# Threonyl-tRNA Synthetase: A Design Review of a Helical Minibinder

The target is threonyl-tRNA synthetase from Nitrososphaerota, possibly a single domain of it.

Target sequence: MIYALLEKFAKQIKNGERPQFPLWLAPAQVRLIPLKDDFLEFTSKLANKLTEQNIRVDIDDRNDTINKRIRDAEKEWISYVLVIGEKEVNSPSLSVRDRATGDVRQLPLEDFVKEIKDATNGKPVSKLNSAILLSQRPQIMV

Starting binder: SDFFAFFSDDDDDEEDALQMFRTLLRHLRFLKEFYKEQAKNTKDKKKAKKILKEIEEAMIFLLKLLFELIKRHPGNADEFLKLLNQ

Folding the sequences together gives this model.
């Protein structure tokens, strides 16, 4: 079945759906966006926990507005975007922006990890191949 | 069909097109490295062959998106070539 993935995306586009790249094939499966530098330490600890679970996660720590950072993640088809603010630092639940539904869901880290593990079950894992902080990624000449 | 319908309402913007091109290249680089990593795995040749085929299909899809982006933005040809040579 040589072009099964291409057929899947074509069907999604034909149906007016937002295409979802298979999670195991995404360079970053989760993007964390700290609202302020104050939350970067918490965000880094969360990223380490996800990485320990073989989840490819990066952090958009760039000095752009939250709206631009969310839009950039949408343009990259990032499946899960977690905005980290004061509420998230002080709560056991994560606020997960889900590309597939367009909704923001509240769930504990344990349940979030299980969801990703279930979605990638039976597939190989790989590590993030870029700097975990987006601000430290190579600048692309224009 | 139009693969670009899901990138952005503003995908005709030349600056957004360059950003999308860079994103596609980063994704292709990841898949190329992932392919190489899985090609070294010889424990189960039938499973490895299936995995490599799925990675290859994803790379072909992203190449088609790159080609469509180039077609839609002929004025960016020099910039796209610079990015390909990085």
């Amino acid at each position: 079945m040589i072009y099964a993935l291409l057929e899947k995306f074509a069907k999604q586009i034909k149906n007016g759906e937002r295409p979802q790249f298979p999670l195991w094939l995404a360079p970053a499966q989760v993007r964390l966006i700290p609202l302020k530098d104050d939350f970067l330490e918490f965000t880094s600890k969360l990223a380490n926990k996800l990485t320990e679970q073989n989840i490819r996660v990066d952090i958009d720590d760039r000095n752009d507005t939250i709206n631009k950072r969310i839009r950039d993640a949408e343009k990259e088809w990032i499946s899960y975007v977690l905005v980290i603010g004061e509420k998230e630092v002080n709560s056991p639940s994560l606020s997960v922006r889900d590309r597939a539904t367009g909704d923001v869901r509240q769930l504990p880290l344990e349940d979030f990890v299980k969801e990703i593990k279930d979605a990638t079950n039976g597939k190989p894992v790989s590590k993030l191949n870029s700097a975990i902080l987006l601000s430290q990624r190579p600048q692309i000449m224009v | 069909s139009d693969f670009f319908a899901f990138f952005s309402d503003d995908d005709d913007d030349e600056e957004d097109a360059l950003q999308m091109f860079r994103t596609l290249l980063r994704h292709l680089r990841f898949l190329k490295e992932f392919y190489k990593e899985q090609a070294k795995n010889t424990k189960d040749k039938k499973k490895a062959k299936k995995i490599l085929k799925e990675i290859e299909e994803a790379m072909i899809f992203l190449l088609k998106l790159l080609f469509e982006l180039i077609k839609r933005h002929p004025g960016n040809a020099d910039e796209f070539l610079k990015l390909l040579n990085q």

Structures and outcomes alike were computed with a model, and nothing here was measured.

## Trp24, Lys123 and the two ends of the binder

The first variant changed glutamate 54 to tyrosine and glutamine 86 to arginine. Glu54, on the binder's helix 3, packed against the target's Trp24 and formed a salt bridge with its Lys123. Gln86, at the binder's C-terminal end, rested on target Ile140. The pair was predicted to weaken binding severely, so the starting design stayed in place. The model found no dependable placement for the variant, leaving no new contacts to read. Tyrosine cannot supply glutamate's negative charge to Lys123, which may have contributed, but the two mutations were not separated.

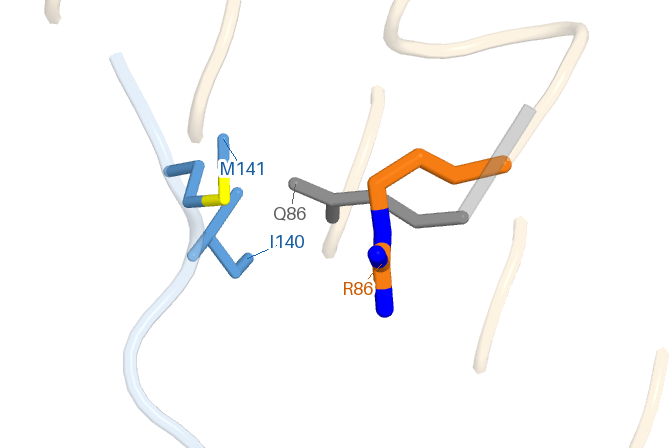
Glutamine 86 to arginine near target Ile140 and Met141 (blue), with the old side chain gray and the new one orange, laid onto the earlier design's pose. Dashes in these pictures mark polar contacts in a single prediction; the text goes by what most predictions agree on, which may be fewer bonds.

Next came phenylalanine 3 to leucine, on helix 1, with lysine 82 to arginine, on helix 4. Phe3 only grazed target Ile13, and Lys82 made light contact with Met141 and Val142. Predicted affinity rose, and both mutations were carried forward. Leu3 now brushed target Leu6, while Arg82 had no lasting contact. Elsewhere, binder Phe6 gained Phe9, Phe7 gained Phe21 and Gln19 gained Lys75, though Leu83 lost Ile140. These contacts do not show which mutation helped, or why.

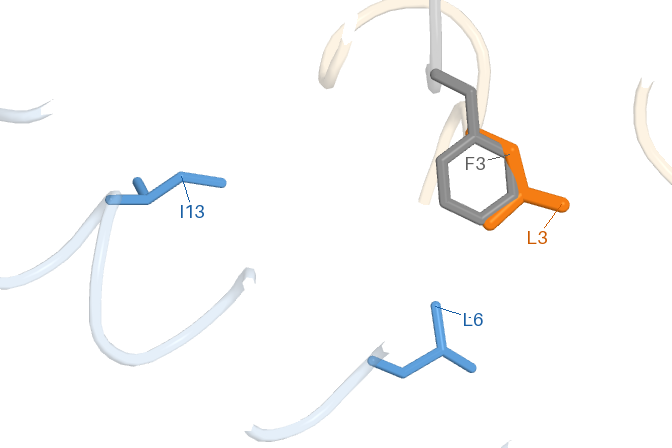
Phenylalanine 3 to leucine, with target Leu6 and Ile13.

## Helix 2 and its neighbor Glu54

The following variant paired aspartate 12 to glutamate with threonine 23 to serine. Asp12, in the loop before helix 2, touched nothing on the target. Thr23, on helix 2, hydrogen-bonded to the backbone of target Lys75 and packed on Glu76 and Trp77. The calculation saw essentially no difference, and the best design so far was kept. Ser23 held only Glu76, and Glu12 stayed clear of the target. Serine is threonine without a methyl group, so a small effect is plausible, and contacts gained and lost elsewhere may have balanced out.

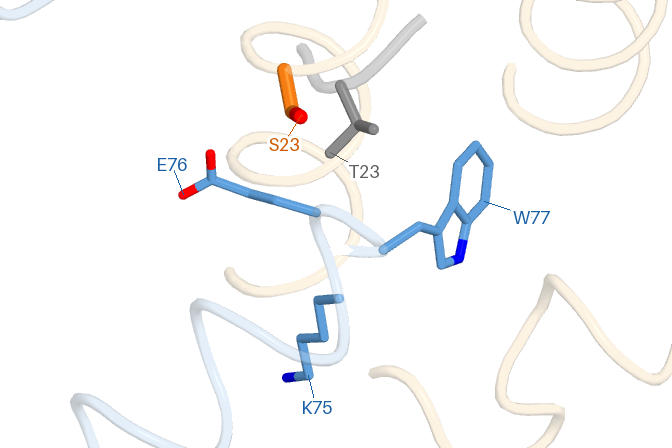
Threonine 23 to serine, with target Lys75, Glu76 and Trp77.

Arginine 22 to alanine was then tried with glutamate 54 to leucine. Arg22, on helix 2, lightly touched target Ile140 and Val142; Glu54 still packed on Trp24 and paired with Lys123. This variant was strongly disfavored by the calculation and was dropped. Again no reliable pose emerged. Leucine can offer a greasy surface to Trp24 but no charge to Lys123, a likely part of the problem, though the loss of Arg22 cannot be excluded.

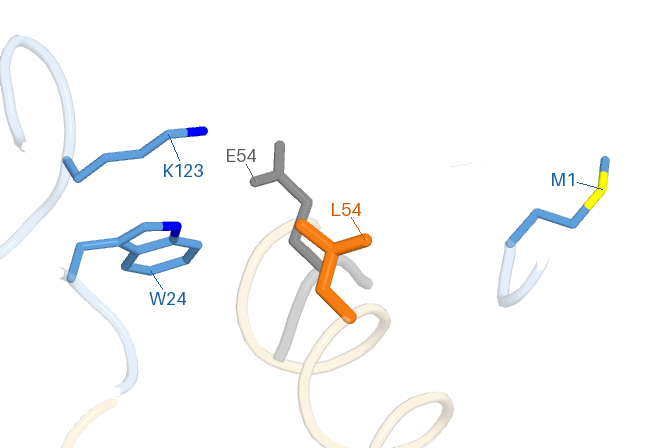
Glutamate 54 to leucine, with target Met1, Trp24 and Lys123, laid onto the earlier design's pose.

Another variant combined phenylalanine 30 to tyrosine with glutamate 54 to aspartate. Phe30, on helix 2, sat among the target's Leu25, Ala26, Pro27, Arg56, Ser126 and Asn129, and Glu54 had the same two partners as before. Binding was predicted to be much worse, and neither mutation was kept. The model could not place this variant with confidence either. Aspartate keeps the negative charge but is shorter, so reach toward Lys123 may matter as well as charge; tyrosine's added hydroxyl may equally have been unwelcome.

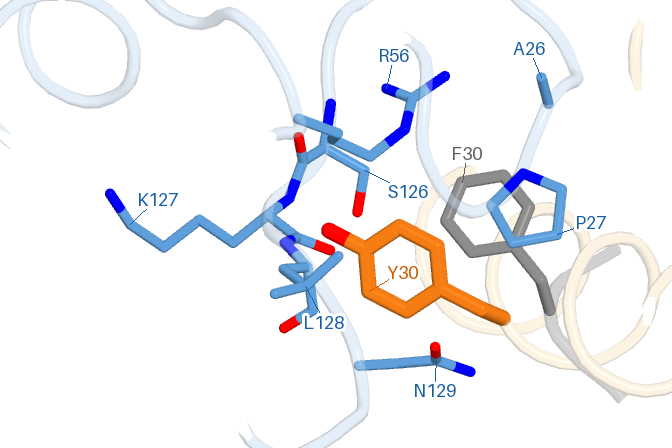
Phenylalanine 30 to tyrosine, with target residues Ala26, Pro27, Arg56 and Ser126 to Asn129, laid onto the earlier design's pose.

## The first loop and the Phe9 to Pro19 surface

Aspartate 10 to valine, in the first loop, was joined by phenylalanine 61 to histidine, on helix 3. Asp10 formed a salt bridge with target Lys75, and Phe61 packed on Ile2, Leu5 and Phe9. The variant was predicted to bind far worse, leaving the best design so far unchanged. The binder shifted on the target: Val10 had no steady contact, His61 merely brushed Tyr3, and Phe6 gave up Phe9 and Pro19. A more polar ring probably suited the greasy patch around Phe9 less well, but the lost charge at position 10 is mixed into the result.

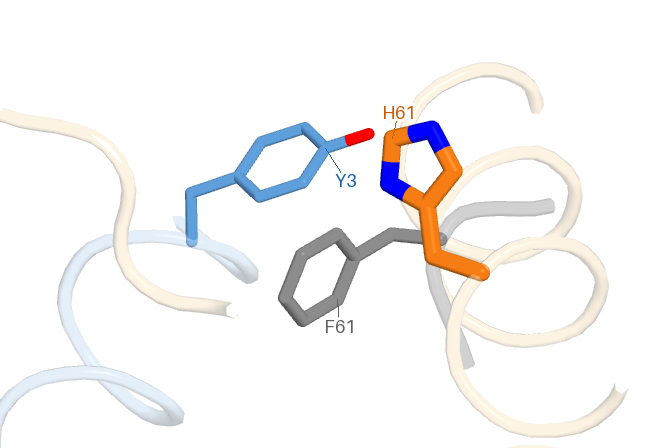
Phenylalanine 61 to histidine beside target Tyr3, with the old binder laid onto the new pose.

Two tyrosines came next: phenylalanine 6 to tyrosine, on helix 1, and aspartate 16 to tyrosine, on helix 2. Phe6 packed on target Phe9, Ile13 and Pro19, and Asp16 made a salt bridge with Lys75. Predicted affinity fell, and the variant was set aside. Tyr6 kept only Ile13, and Tyr16 still lay against Lys75 but without the opposite charge. Either loss could have contributed, as could the disappearance of the salt bridge between binder Asp9 and target Arg18.

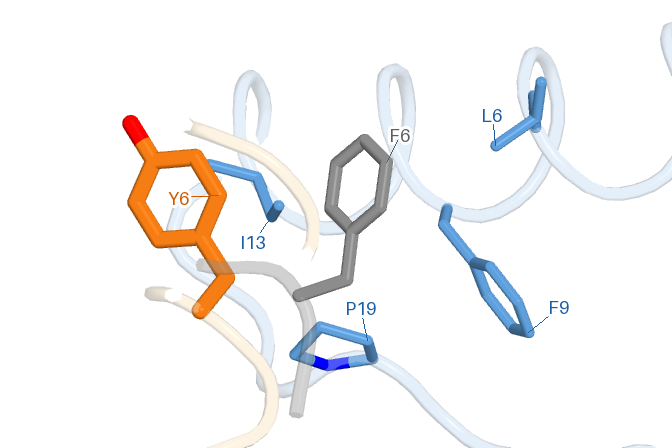
Phenylalanine 6 to tyrosine, with target Leu6, Phe9, Ile13 and Pro19.

A broader variant made four mutations: aspartate 10 to asparagine, glutamine 38 to methionine, lysine 50 to glutamate and glutamate 79 to alanine. Asp10 was paired with target Lys75, Gln38 on helix 2 packed on Pro124, and Lys50 on helix 3 and Glu79 on helix 4 touched nothing. The set was predicted to strengthen binding, and all of it was carried forward. Asn10 lost its contact, Met38 stayed on Pro124, Glu50 remained clear and Ala79 grazed Val142. Elsewhere, binder Leu3 reached Phe9, Phe7 reached Pro19 and Glu33 packed on Asn129. Methionine's less polar side chain may suit Pro124 better, but no mutation was tested alone.

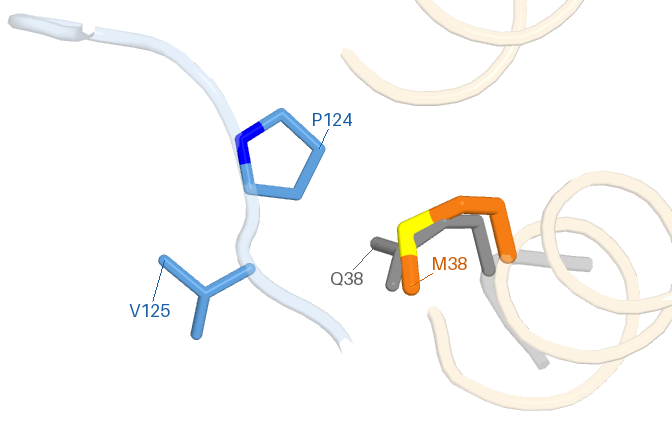
Glutamine 38 to methionine, with target Pro124 and Val125.

## The middle of helix 2, facing Phe21 to Trp77

Threonine 23 to serine returned, this time with leucine 83 to isoleucine on helix 4. Thr23 held the backbone of target Lys75 and packed on Glu76 and Trp77; Leu83 packed on Ile140 and Val142. The calculation disfavored the pair, which was not kept. Ser23 again retained only Glu76, while Ile83 kept Ile140 and lost Val142. Since the serine had made little difference alongside glutamate 12, the isoleucine or the combination may be responsible, but the contacts cannot settle it.

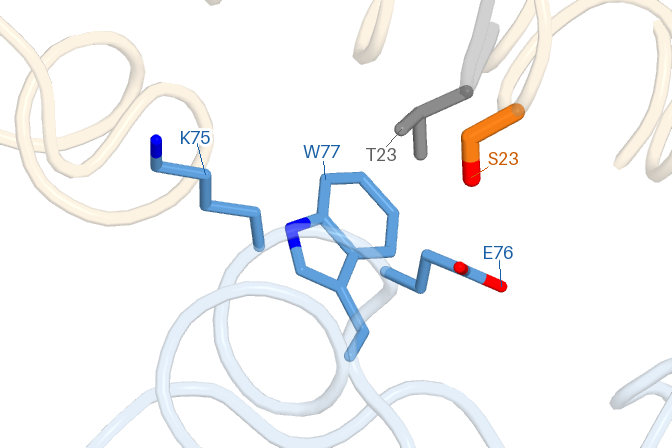
Threonine 23 to serine, with target Lys75, Glu76 and Trp77, in the variant that also changed leucine 83.

Then aspartate 2 to leucine, at the start of helix 1, accompanied histidine 27 to lysine, midway along helix 2. Asp2 was free of the target, whereas His27 packed on Phe21, Pro27 and Trp77. Binding was predicted to weaken greatly, and the best design so far stood. In a shifted pose, Leu2 lay on target Glu7. Lys27 kept Phe21 and Trp77 and hydrogen-bonded to the backbone of Lys75, but lost Pro27. Binder Phe7 also let go of Phe9 and Pro19. A flexible charged chain may fit this aromatic pocket less well than histidine's ring.

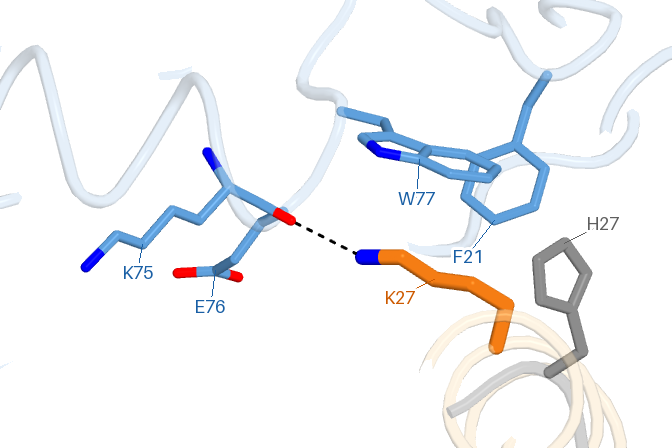
Histidine 27 to lysine, with target Phe21, Lys75, Glu76 and Trp77 and the old binder laid onto the new pose.

Phenylalanine 34 to glutamine, on helix 2, was tried with glutamate 57 to aspartate, on helix 3. Phe34 packed broadly on target Trp24, Leu25, Pro124, Val125 and Ser126, and Glu57 lay on Met1 and Ile2. The prediction came out about level, and neither mutation was adopted. Gln34 traded all that packing for a hydrogen bond to Ser126, while Asp57 kept both its neighbors. The new polar contact may have offset some of the lost packing, although binder Glu37 lost its own hydrogen bond to Ser126.

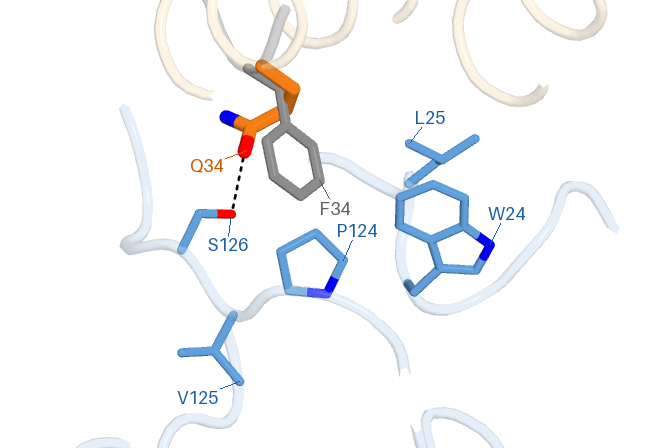
Phenylalanine 34 to glutamine, with target Trp24, Leu25, Pro124, Val125 and Ser126.

Histidine 27 to lysine was next combined with isoleucine 51 to leucine on helix 3. His27 had its usual target neighbors, Phe21, Pro27 and Trp77; Ile51 packed on Trp24 and Pro124. Predicted affinity dropped sharply, and the variant was rejected. Leu51 kept both contacts. Lys27 lost Phe21 but gained a hydrogen bond to the backbone of Glu76, and binder Phe7 lost Phe9, Pro19 and its backbone hydrogen bond to Trp77. The exchange of an aromatic ring for a charged chain again looks unhelpful, though leucine 51 may have added to the harm.

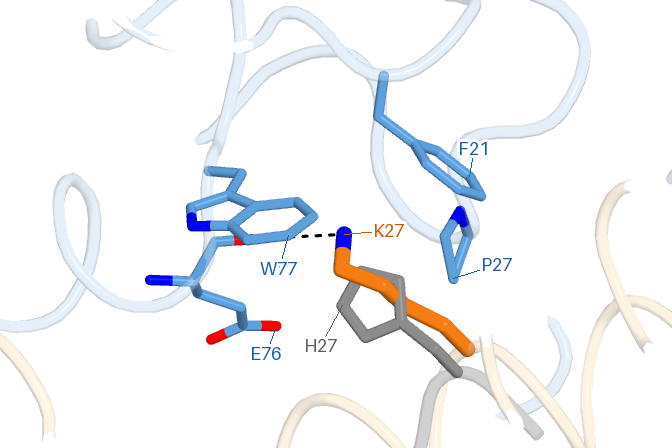
Histidine 27 to lysine, with target Phe21, Pro27, Glu76 and Trp77, in the variant that also changed isoleucine 51.

## Helix 1, Trp77 and the charged rim

A wider variant changed phenylalanine 7 to tyrosine, aspartate 9 to asparagine, arginine 22 to phenylalanine and glutamine 86 to isoleucine. Phe7 packed on target Phe9, Pro19, Phe21 and Trp77, with a backbone hydrogen bond to Trp77. Asp9 formed salt bridges with Arg18 and Arg71, Arg22 grazed Ile140 and Val142, and Gln86 packed on Ile140 while hydrogen-bonding to the backbone of Met141. The combination was predicted to bind worse and went no further. Tyr7 kept only Pro19 and Trp77, Asn9 barely met Lys75, Phe22 settled on Ile140 and Ile86 lost its contacts. Neutral asparagine cannot replace aspartate's salt bridges, one plausible cost among several.

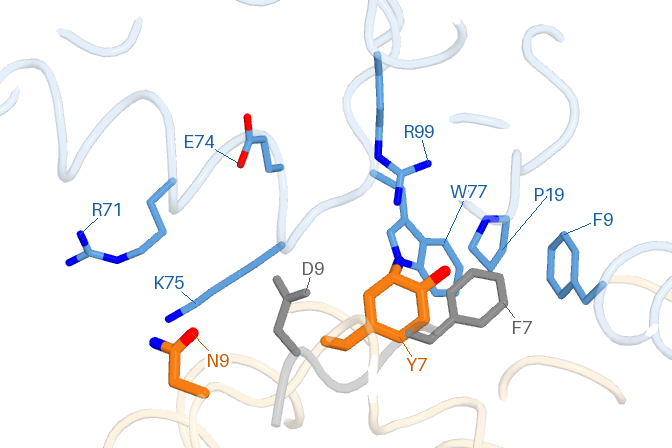
Phenylalanine 7 to tyrosine and aspartate 9 to asparagine, with target Phe9, Pro19, Arg71, Glu74, Lys75, Trp77 and Arg99.

Histidine 27 to lysine appeared once more, with lysine 47 to leucine on helix 3. His27 still packed on target Phe21, Pro27 and Trp77; Lys47 faced away from the target. The change was predicted to weaken binding, and the best design so far was retained. Lys27 kept Pro27 and Trp77, lost Phe21 and hydrogen-bonded to the backbone of Glu76, while Leu47 still touched nothing. With the partner mutation away from the interface, suspicion falls more heavily on the loss of histidine's ring, without proving it.

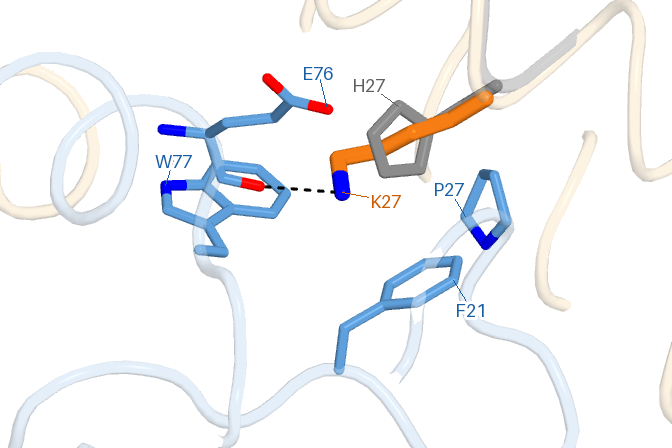
Histidine 27 to lysine, with target Phe21, Pro27, Glu76 and Trp77, in the variant that also changed lysine 47.

The next variant joined aspartate 9 to glycine, arginine 26 to methionine, phenylalanine 30 to threonine and glutamate 54 to aspartate. Asp9 bridged target Arg18 and Arg71. Arg26, on helix 2, packed on Pro27 and formed salt bridges with Asp58 and Glu76, despite lying near Arg31 and Arg137. Phe30 filled the space around Leu25, Ala26, Pro27, Arg56 and Asn129, and Glu54 held Trp24 and Lys123. The calculation strongly disfavored the set, and none was kept. No trustworthy pose was found. The variant removed charges and a large aromatic ring together, so the damage cannot be assigned.

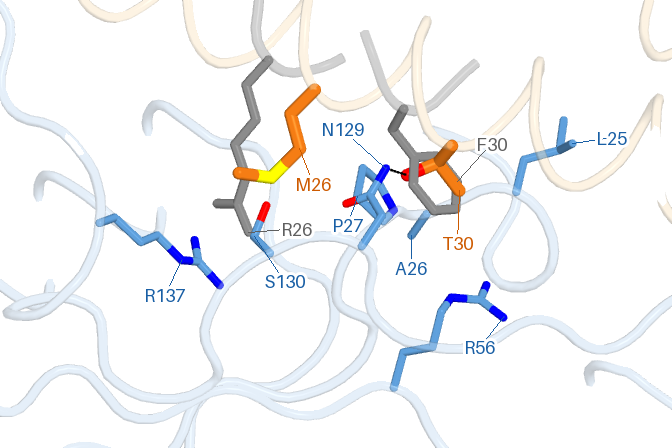
Arginine 26 to methionine and phenylalanine 30 to threonine, with target Leu25, Ala26, Pro27, Arg56, Asn129, Ser130 and Arg137.

Phenylalanine 6 to tyrosine was tested again, beside phenylalanine 7 to methionine. Phe6 packed on target Ile13 and Pro19, and Phe7 on Phe9, Pro19, Phe21 and Trp77, with its backbone bonded to Trp77. Predicted affinity declined, and both mutations were discarded. Tyr6 kept its two neighbors, but Met7 kept only Trp77. Losing the aromatic ring at position 7 is a reasonable explanation, though tyrosine 6 was present too.

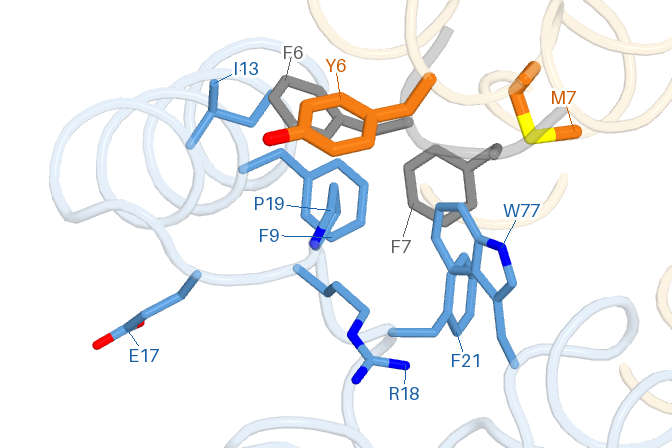
Phenylalanine 6 to tyrosine and phenylalanine 7 to methionine, with target Phe9, Ile13, Glu17, Arg18, Pro19, Phe21 and Trp77.

Finally, aspartate 12 to glutamate was paired with glutamate 14 to proline, near the start of helix 2. Neither old residue touched the target. Binding was predicted to be far worse, and the variant was not kept. The new residues made no contacts either, yet the pose shifted and binder Leu3, Phe6 and Phe7 lost packing. Proline disrupts helices, so the harm probably came through the binder's own shape; glutamate 12 had been tolerated beside serine 23.

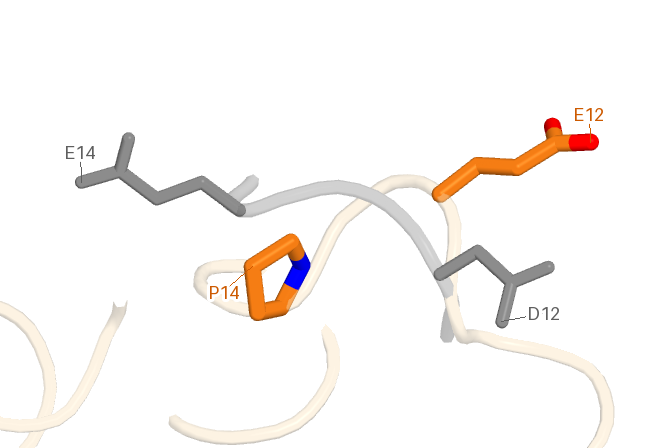
Aspartate 12 to glutamate and glutamate 14 to proline, with the old binder laid onto the new pose and no target residue close enough to draw.

## What this target wants from a binder

The best design overall was the one carrying leucine 3, asparagine 10, methionine 38, glutamate 50, alanine 79 and arginine 82, predicted to bind better than the start.

Final design: SDLFAFFSDNDDDEEDALQMFRTLLRHLRFLKEFYKEMAKNTKDKKKAKEILKEIEEAMIFLLKLLFELIKRHPGNADAFLRLLNQ

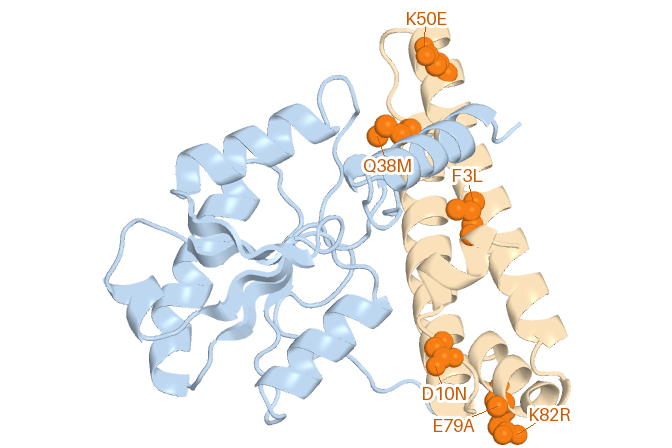
The whole final complex, target pale blue and binder pale orange, with the side chains that differ from the start as orange spheres.

The predictions favor large greasy side chains from the binder's helices 1 to 3. Phenylalanines 6, 7 and 61 serve the surface around target Phe9, Ile13, Pro19 and Phe21, and every variant that altered one of them was predicted to be worse, always with other mutations present. Phenylalanine 30 is best kept beside Pro27 and Asn129, with the same caution. Phenylalanine 34 seems more forgiving, since glutamine there, together with aspartate 57, made little difference.

At position 27, histidine is favored over lysine, which did poorly with three different partners. Charge matters at the rim: keep glutamate 54 for Lys123, where tyrosine, leucine and even aspartate all appeared in heavily disfavored variants, though never alone. Acidic residues at 9 and 16 suit target Arg18, Arg71 and Lys75, while position 10 could give up its charge within a favorable combination. Methionine 38 against Pro124 is compatible with the best prediction, not proven to cause it.

What to avoid, on this evidence, is trading the central aromatic rings for polar or smaller side chains, removing the charges that meet Lys123 and the arginines, and placing proline early in helix 2. Testing the paired mutations singly would do most to sharpen these lessons.